The target is a nuclear transport factor 2 family protein from Staphylococcus kloosii: MNQAIKQQSDTETLSQFYAESFIAANLNGVNTGHKNETFQQMMHESYKYYRAIGTQEMKFLDVSVAKIDELHVIAHTTWQATYLKDDQEITIPFNAHYLLQIRQNKPVIFGWITGDEQQLLQEYGII

The starting design is a 91-residue minibinder: MIEEIVKEFGFGGSREAREIIKKFNKEEFLELLRARYRIFRKTYPPYEAAIRVLLQLMEIEKNPDLLPGLTPEEFFELVEEVFEIFEEEDQ

In silico complex, binder last:
């Protein structure tokens, strides 16, 4: 297992997927961000958090693409996360809706809409 | 073998396909993504095929164990080269 990749999954590779400015929303509100060092630190802390609560795998299951106009689409994705809690594997499906701008066939993410992750994790006993 | 792996959606396919993909270097994985883009393009317009390939890259980002031999720099290069594949394949 490549521990360096797990520790460094954040900075330069993430920057190619994301627009310079983006919006993240869920049922608890809306946040804005920029692709900067603060964002990189937040992604690093998030990775540490997910390891600490027992995240074992994030599996991509399916996508449905809705076109808005010539440059913009929404990708409705379905994922499956697997957690190890008290020596038991718990599998949780969830959706994420990515807002993408596509120029010259290069998609970049400028926003995402997710559910209430904390509530979902609590309901399944992960946290 | 490769044709079967190309047809499986993402890395969430069979255990056998996943174990084979784990042994890929950067160039082998690029060719897998190129082959998948070609298959998607039989059904989808360029923008949707590109998104579907991007999502497979995001799956690797979320699961570094899928390609344990790739350094972060190699993954960065892979992403850049995938964007070039989209341009090349649609000429």
């Amino acid at each position: 297992m490549n521990q360096a990749i797990k520790q460094q999954s954040d900075t330069e590779t993430l920057s190619q997927f994301y627009a310079e400015s983006f919006i993240a929303a869920n049922l608890n509100g809306v946040n804005t961000g920029h692709k900067n060092e603060t964002f990189q630190q937040m992604m690093h802390e998030s990775y540490k958090y997910y390891r600490a609560i027992g995240t074992q795998e994030m599996k991509f299951l399916d996508v449905s693409v809705a076109k808005i106009d010539e440059l913009h689409v929404i990708a409705h994705t379905t994922w499956q996360a697997t957690y190890l809690k008290d020596d038991q594997e718990i599998t949780i499906p969830f959706n994420a809706h990515y807002l993408l701008q596509i120029r010259q066939n290069k998609p970049v993410i400028f926003g995402w809409i997710t559910g209430d992750e904390q509530q979902l994790l609590q309901e399944y006993g992960i946290i | 073998m490769i044709e079967e792996i190309v047809k499986e959606f993402g890395f969430g396919g069979s255990r056998e396909a996943r174990e084979i993909i784990k042994k890929f270097n950067k160039e082998e994985f690029l060719e897998l993504l190129r082959a998948r883009y070609r298959i998607f393009r039989k059904t989808y317009p360029p923008y949707e095929a590109a998104i579907r390939v991007l999502l497979q890259l995001m799956e690797i980002e979320k699961n570094p164990d899928l390609l344990p031999g790739l350094t972060p720099e190699e993954f960065f290069e892979l992403v850049e080269e995938v964007f070039e594949i989209f341009e090349e394949e649609d000429q």

The site combines a helical stretch of the target, carrying Asp10, Thr13, Gln16 and Phe17, with a largely hydrophobic sheet surface that includes Phe60, Val63, Val65, Trp79, Tyr98, Ile102, Pro107 and Ile109. A target loop bearing Gln104 and Asn105 lies at one edge. The binder lays its fourth helix across the sheet, while its fifth meets the helical stretch and the loop. Every structure and effect on binding described here is computed, a judgment drawn from a modelled interface and not from an experiment.

Each variant is built from the best design so far, called the reference, and compared with it. Substitutions always refer to the binder.

The first variant combines Pro46→Ser, Leu55→Ile and Phe86→Thr, and is predicted to bind about as well as the starting design. Ile55 keeps the leucine's contacts with the target's Phe60, Val63 and Thr77 and adds Trp79. Ser46 gains a hydrogen bond to target Asn105, while the small Thr86 gives up most of the phenylalanine's contact with that residue. Gains and losses may cancel, and the reference stays.

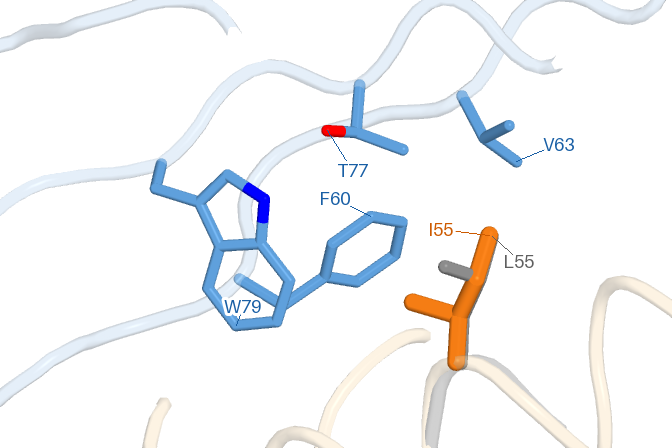
Leu55→Ile beside target Phe60, Val63, Thr77 and Trp79, with the old side chain in gray, the new one in orange and target residues in blue. Throughout, dashed lines are the polar contacts of just the one model drawn; the text follows the consensus of the predictions, so the two can differ.

Glu80→Gln, on the fifth helix, leaves predicted binding essentially unchanged. The glutamate only grazes target Gln16, whereas the glutamine rests against it and forms a hydrogen bond. Such a bond may be worth little when water can satisfy both partners equally well. The substitution is not kept.

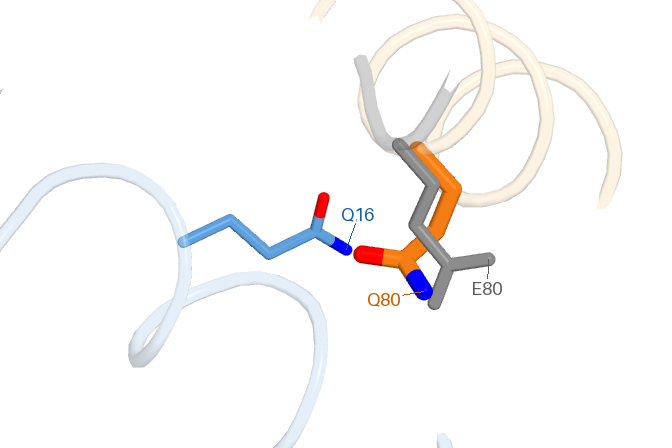
Glu80→Gln next to target Gln16.

Glu61→Arg is predicted to strengthen binding. The glutamate, near the end of the fourth helix, lies against target Phe17; the arginine reaches target Asp10 and forms a salt bridge. Replacing a negative charge with a long, positive side chain near an aspartate plausibly explains the gain. The binder's Tyr47 and Pro72 also pick up contacts with target Val65 and Ser9, respectively. This variant becomes the reference.

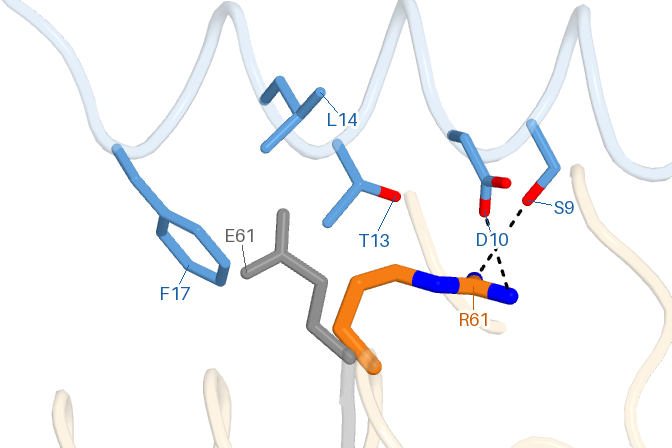
Glu61→Arg among target Ser9, Asp10, Thr13, Leu14 and Phe17.

With Ala50→Lys, Met58→Arg and Leu67→Arg together, the design is predicted to bind far worse and can no longer be placed reliably on the target. In the reference, Ala50 sits against target Pro107, the binder's Met58 nestles among target Phe17, Tyr98 and Ile109, and Leu67 lies in a loop with no lasting contact. Bringing charge into the hydrophobic contacts is a likely cause, though this variant cannot apportion the blame.

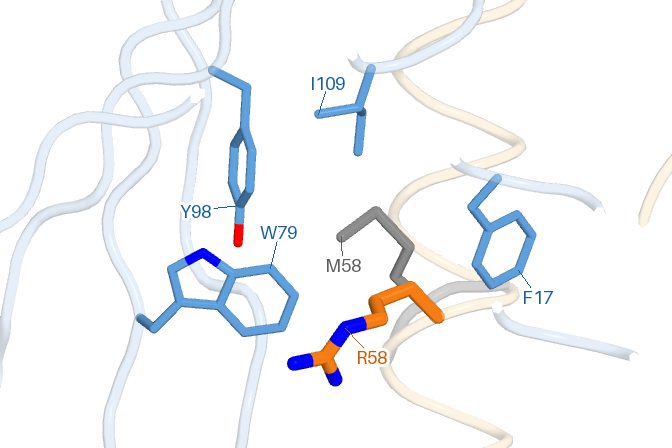
Met58→Arg near target Phe17, Trp79, Tyr98 and Ile109, with the variant overlaid on the earlier design's pose.

Pro72→Ser makes no appreciable difference to predicted binding. At the start of the fifth helix, the proline's contact with target Ser9 gives way to a hydrogen bond from serine to target Asp10. This looks like an even trade, and the reference keeps its proline.

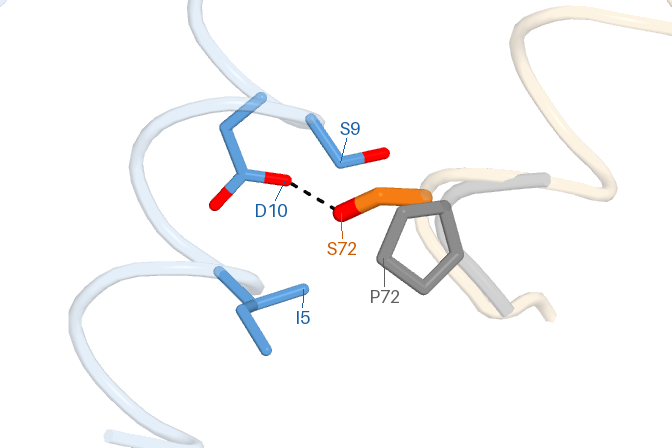
Pro72→Ser beside target Ile5, Ser9 and Asp10.

The combination of Ala50→Gly, Ile51→Leu and Leu55→Val is predicted to weaken binding severely, leaving no trustworthy model of the complex. All three sit on the fourth helix's hydrophobic face. In the reference, Ala50 meets target Pro107, Ile51 fits among Val65, Val73, Ile102 and Pro107, and Leu55 covers Phe60, Val63 and Thr77. Glycine and valine remove bulk and suit helices less well, while leucine changes the branching. Even substitutions that add no charge may therefore spoil a close fit, although their separate effects are unknown.

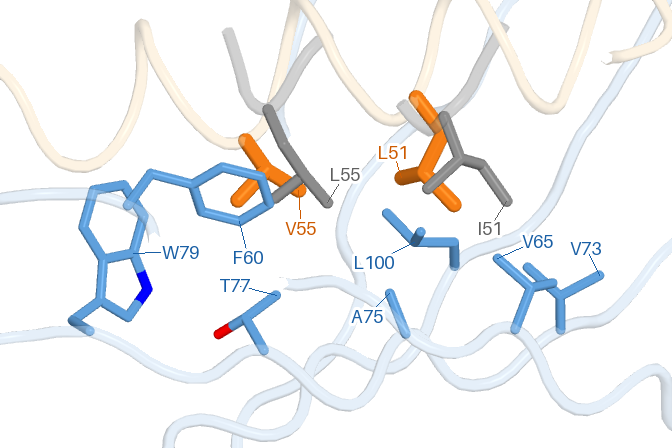
Ile51→Leu and Leu55→Val against target Phe60, Val65, Val73, Ala75, Thr77, Trp79 and Leu100.

A variant carrying Tyr37→Leu, Glu48→Lys and Met58→Lys is predicted to bind much worse, and its position on the target is uncertain. Leucine cannot make Tyr37's hydrogen bond to target Asn105, Lys48 reverses a charge beside target Val65, and Lys58 puts a charge where methionine met nonpolar surface. Any of these could contribute.

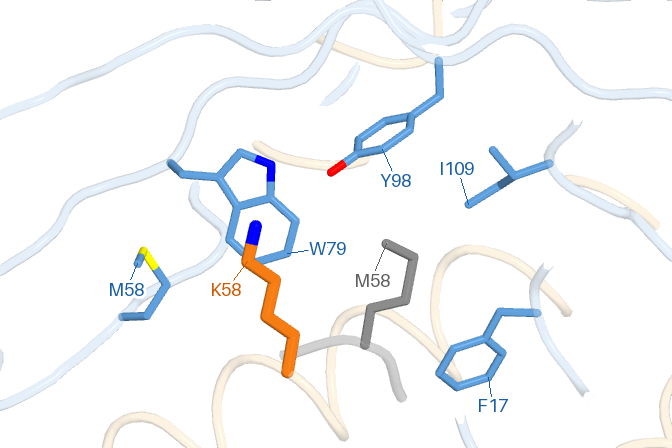
Met58→Lys near the target's Phe17, Met58, Trp79, Tyr98 and Ile109, with the variant overlaid on the earlier design's pose.

Met58→Arg by itself is predicted to weaken binding drastically. No dependable bound arrangement emerges, so there are no new contacts to read, but this substitution is now shown to be sufficient for the predicted loss. Methionine is flexible and nonpolar, well matched to the target's Phe17, Tyr98 and Ile109. Arginine would probably have to shed water there with no opposite charge to compensate.

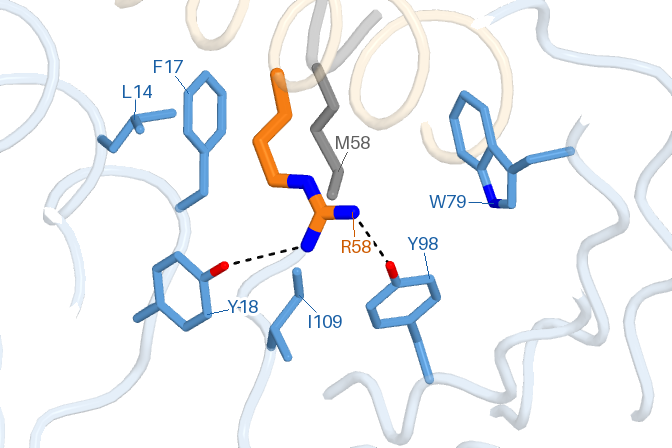
Met58→Arg among target Leu14, Phe17, Tyr18, Trp79, Tyr98 and Ile109.

With Glu48→Phe, the design is predicted to bind worse. The ring keeps the glutamate's contact with target Val65 and extends to Val63, but its neighbours lose ground. The binder's Tyr47 leaves Val65, Ile51 exchanges Val73 for Leu100, and Arg52 loses a hydrogen bond to the backbone of Val63. The added bulk seems to disturb more than it contributes, so Glu48 stays.

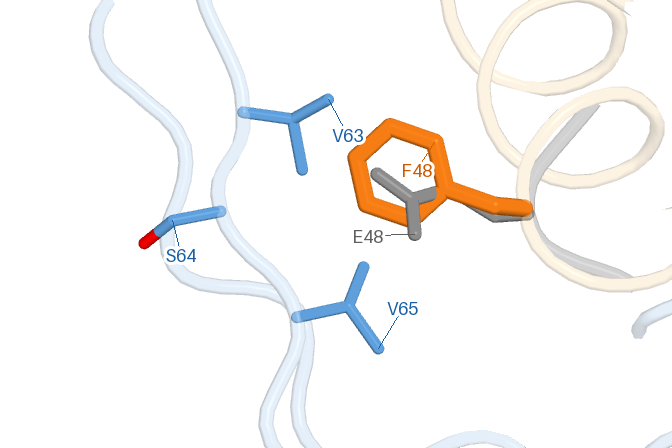
Glu48→Phe over target Val63, Ser64 and Val65.

Phe83→Tyr is predicted to bind on a par with the reference. The ring, on the fifth helix, still lies against target Lys106 and now touches Pro107, whose backbone accepts a hydrogen bond from the hydroxyl. The binder's Glu87 also forms a salt bridge with Lys106. These additions bring no clear benefit, and the variant is set aside.

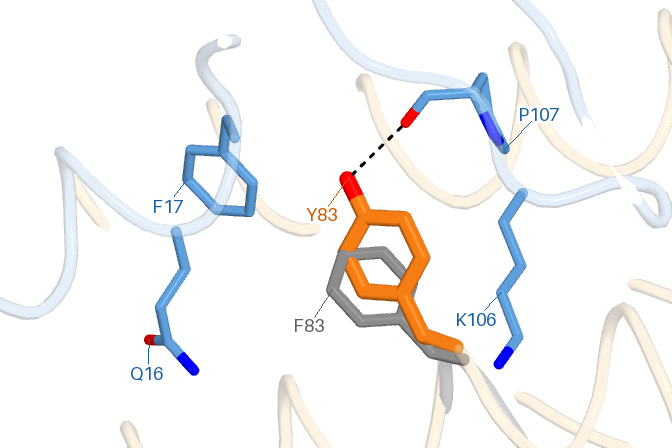
Phe83→Tyr near target Gln16, Phe17, Lys106 and Pro107.

For Phe86→Leu, predicted binding again holds level. Leucine loses the ring's packing against target Asn105 and Pro107 but retains the backbone hydrogen bond to Asn105. The binder's Tyr47 loses its own bond to Asn105, while Ala50, Ile51 and Glu87 make new contacts that may compensate. An aromatic ring appears dispensable here, but the reference is unchanged.

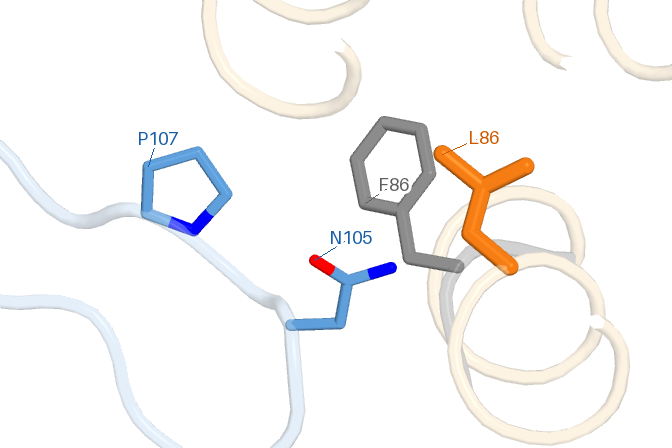
Phe86→Leu beside target Asn105 and Pro107.

Val79→Arg is predicted neither to strengthen nor to weaken binding appreciably. Valine rests on target Gln16 and Phe17, whereas arginine only brushes Gln16. Other contacts shift both ways: the binder's Glu80 loses a hydrogen bond to Gln16, and its Arg15 gains a salt bridge with target Glu89. Perhaps the charge can escape toward solvent here in a way it cannot at position 58. Valine is retained.

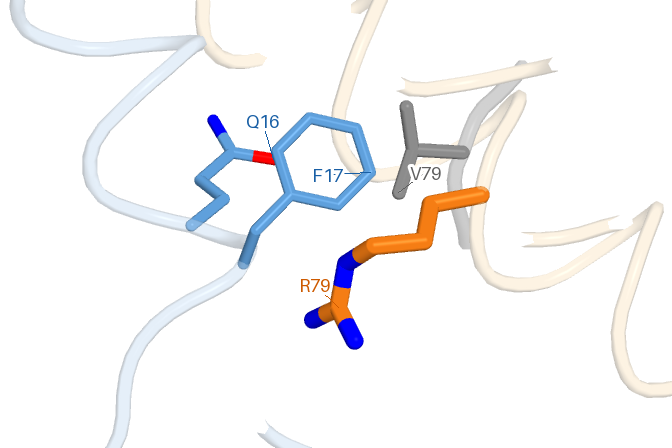
Val79→Arg next to target Gln16 and Phe17.

Together, Arg61→Tyr, Pro64→Tyr and Phe86→Ser are predicted to weaken binding greatly. Tyr61 still touches target Asp10 but cannot form the salt bridge. Tyr64, in a loop, loses the proline's faint contact with target Tyr47, and Ser86 lets go of target Asn105 and Pro107. The binder shifts, and its Tyr37 and Tyr47 lose their hydrogen bonds to Asn105. The result fits a useful role for Arg61 without isolating it.

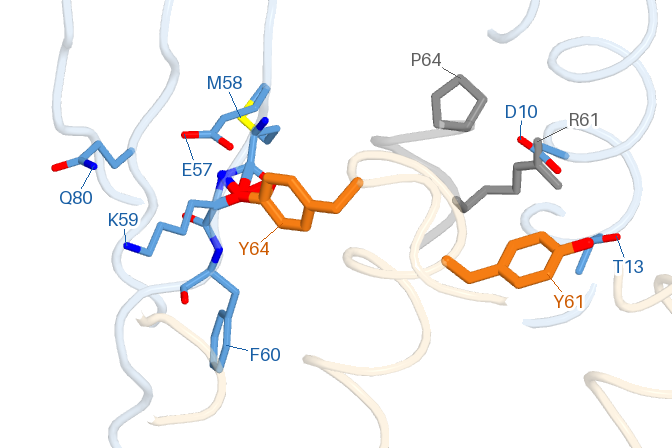
Arg61→Tyr and Pro64→Tyr with target Asp10, Thr13, Glu57, Met58, Lys59, Phe60 and Gln80.

The variant with Leu55→Phe, Phe83→Tyr and Glu87→Lys is predicted to bind better. Phe55 keeps the leucine's contacts with target Phe60 and Thr77, gives up Val63, and reaches Ala75 and Tyr98. Tyr83 stays against target Lys106, and Lys87 settles on target Gln104, which the glutamate hardly reached. Fuller filling of the hydrophobic surface by Phe55 is an attractive explanation, since Tyr83 alone changed little, but Lys87 or the combination could be responsible. All three pass into the new reference.

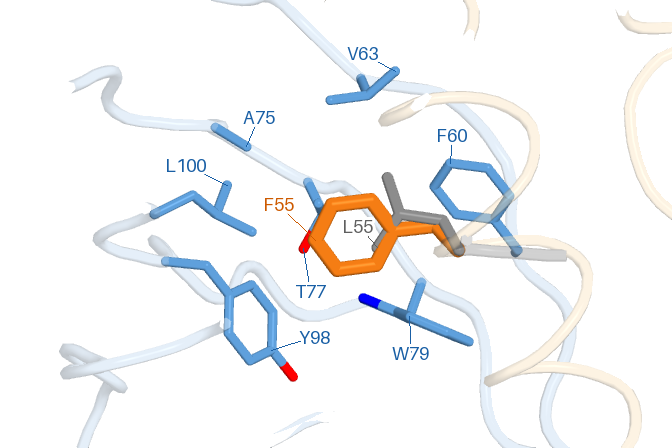
Leu55→Phe among target Phe60, Val63, Ala75, Thr77, Trp79, Tyr98 and Leu100.

On this reference, Met58→Arg is predicted to bind far worse. The arginine retains the methionine's contacts with target Phe17, Tyr98 and Ile109, and even makes hydrogen bonds to Tyr18 and Tyr98. Elsewhere, the binder's Tyr47 and Gln56 lose touch with target Val65 and Phe60, respectively. The contacts alone do not explain so large a drop; bonds to neutral tyrosines probably cannot repay the cost of burying a charge.

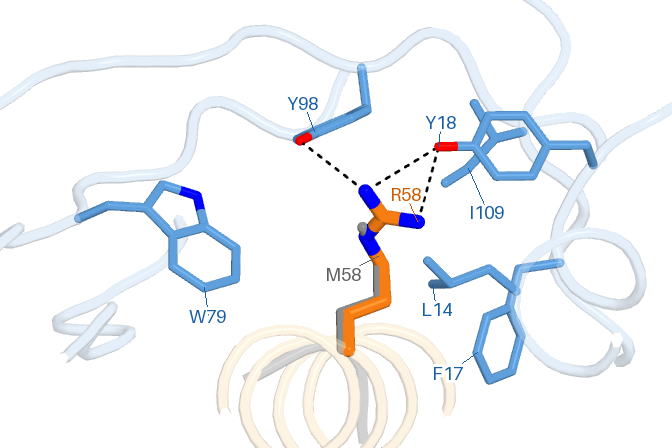
Met58→Arg surrounded by target Leu14, Phe17, Tyr18, Trp79, Tyr98 and Ile109.

Combining Gly12→Thr, Ala50→Lys and Met58→Arg is predicted to weaken binding sharply. Thr12, like the glycine, just skims target Lys59. Lys50 meets target Asn105 in place of Pro107, and Arg58 keeps Phe17 but loses Tyr98 and Ile109. The binder's Tyr37 and Tyr47 also lose their hydrogen bonds to Asn105. Arg58 is enough for a large predicted loss by itself, so the other two substitutions cannot be judged.

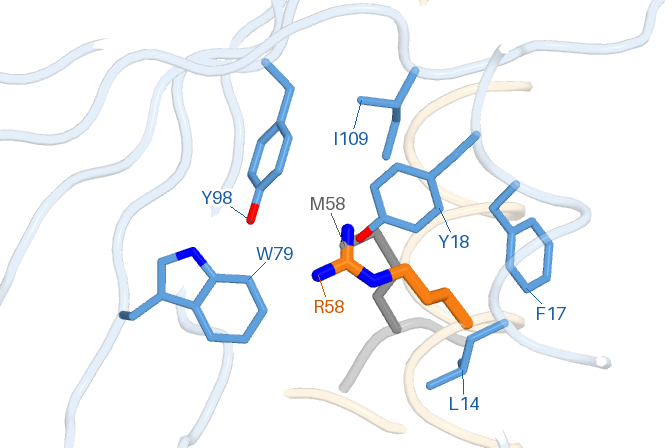
Met58→Arg shown with target Leu14, Phe17, Tyr18, Trp79, Tyr98 and Ile109.

The best design overall carries Leu55→Phe, Glu61→Arg, Phe83→Tyr and Glu87→Lys. It has a confidently modelled interface and is predicted to bind far better than the starting design.

Its sequence is: MIEEIVKEFGFGGSREAREIIKKFNKEEFLELLRARYRIFRKTYPPYEAAIRVLFQLMEIRKNPDLLPGLTPEEFFELVEEVYEIFKEEDQ

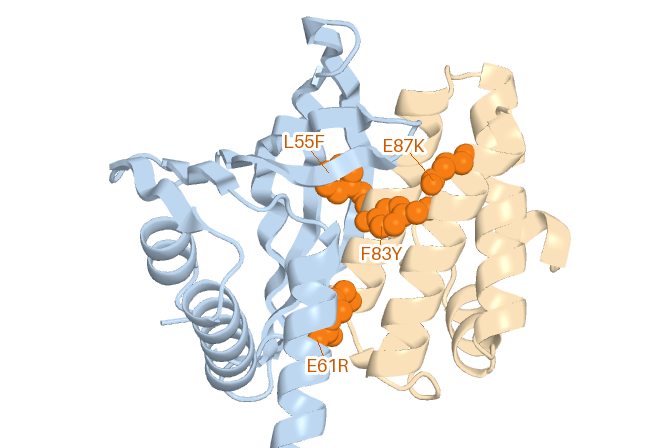
The final complex, with the target in pale blue, the binder in pale orange and the side chains that differ from the start as orange spheres.

Against this target, the predictions favor a helix with a closely fitting nonpolar face. On the binder, that means Tyr47 and Ile51 over the target's Val65 and Ile102, Ala50 and Leu54 against Pro107, and a large hydrophobic residue at 55, phenylalanine in the best design, beside Phe60 and Tyr98. The firmest preference is at binder position 58, for methionine over arginine among target Phe17, Tyr98 and Ile109. Positive charge is favored at 61, where the final arginine pairs with target Asp10, hydrogen-bonds to Thr13 and lies along Leu14 and Phe17. The best design also holds target Asn105 through hydrogen bonds from Tyr37, Tyr47 and Phe86.

Binder positions 72, 79, 80, 83 and 86 accept some change, and extra hydrogen bonds along that helix bring little predicted gain. The predictions argue against a buried charge at 58, a bulky ring at 48, and shrinking or reshaping several residues of the hydrophobic face at once.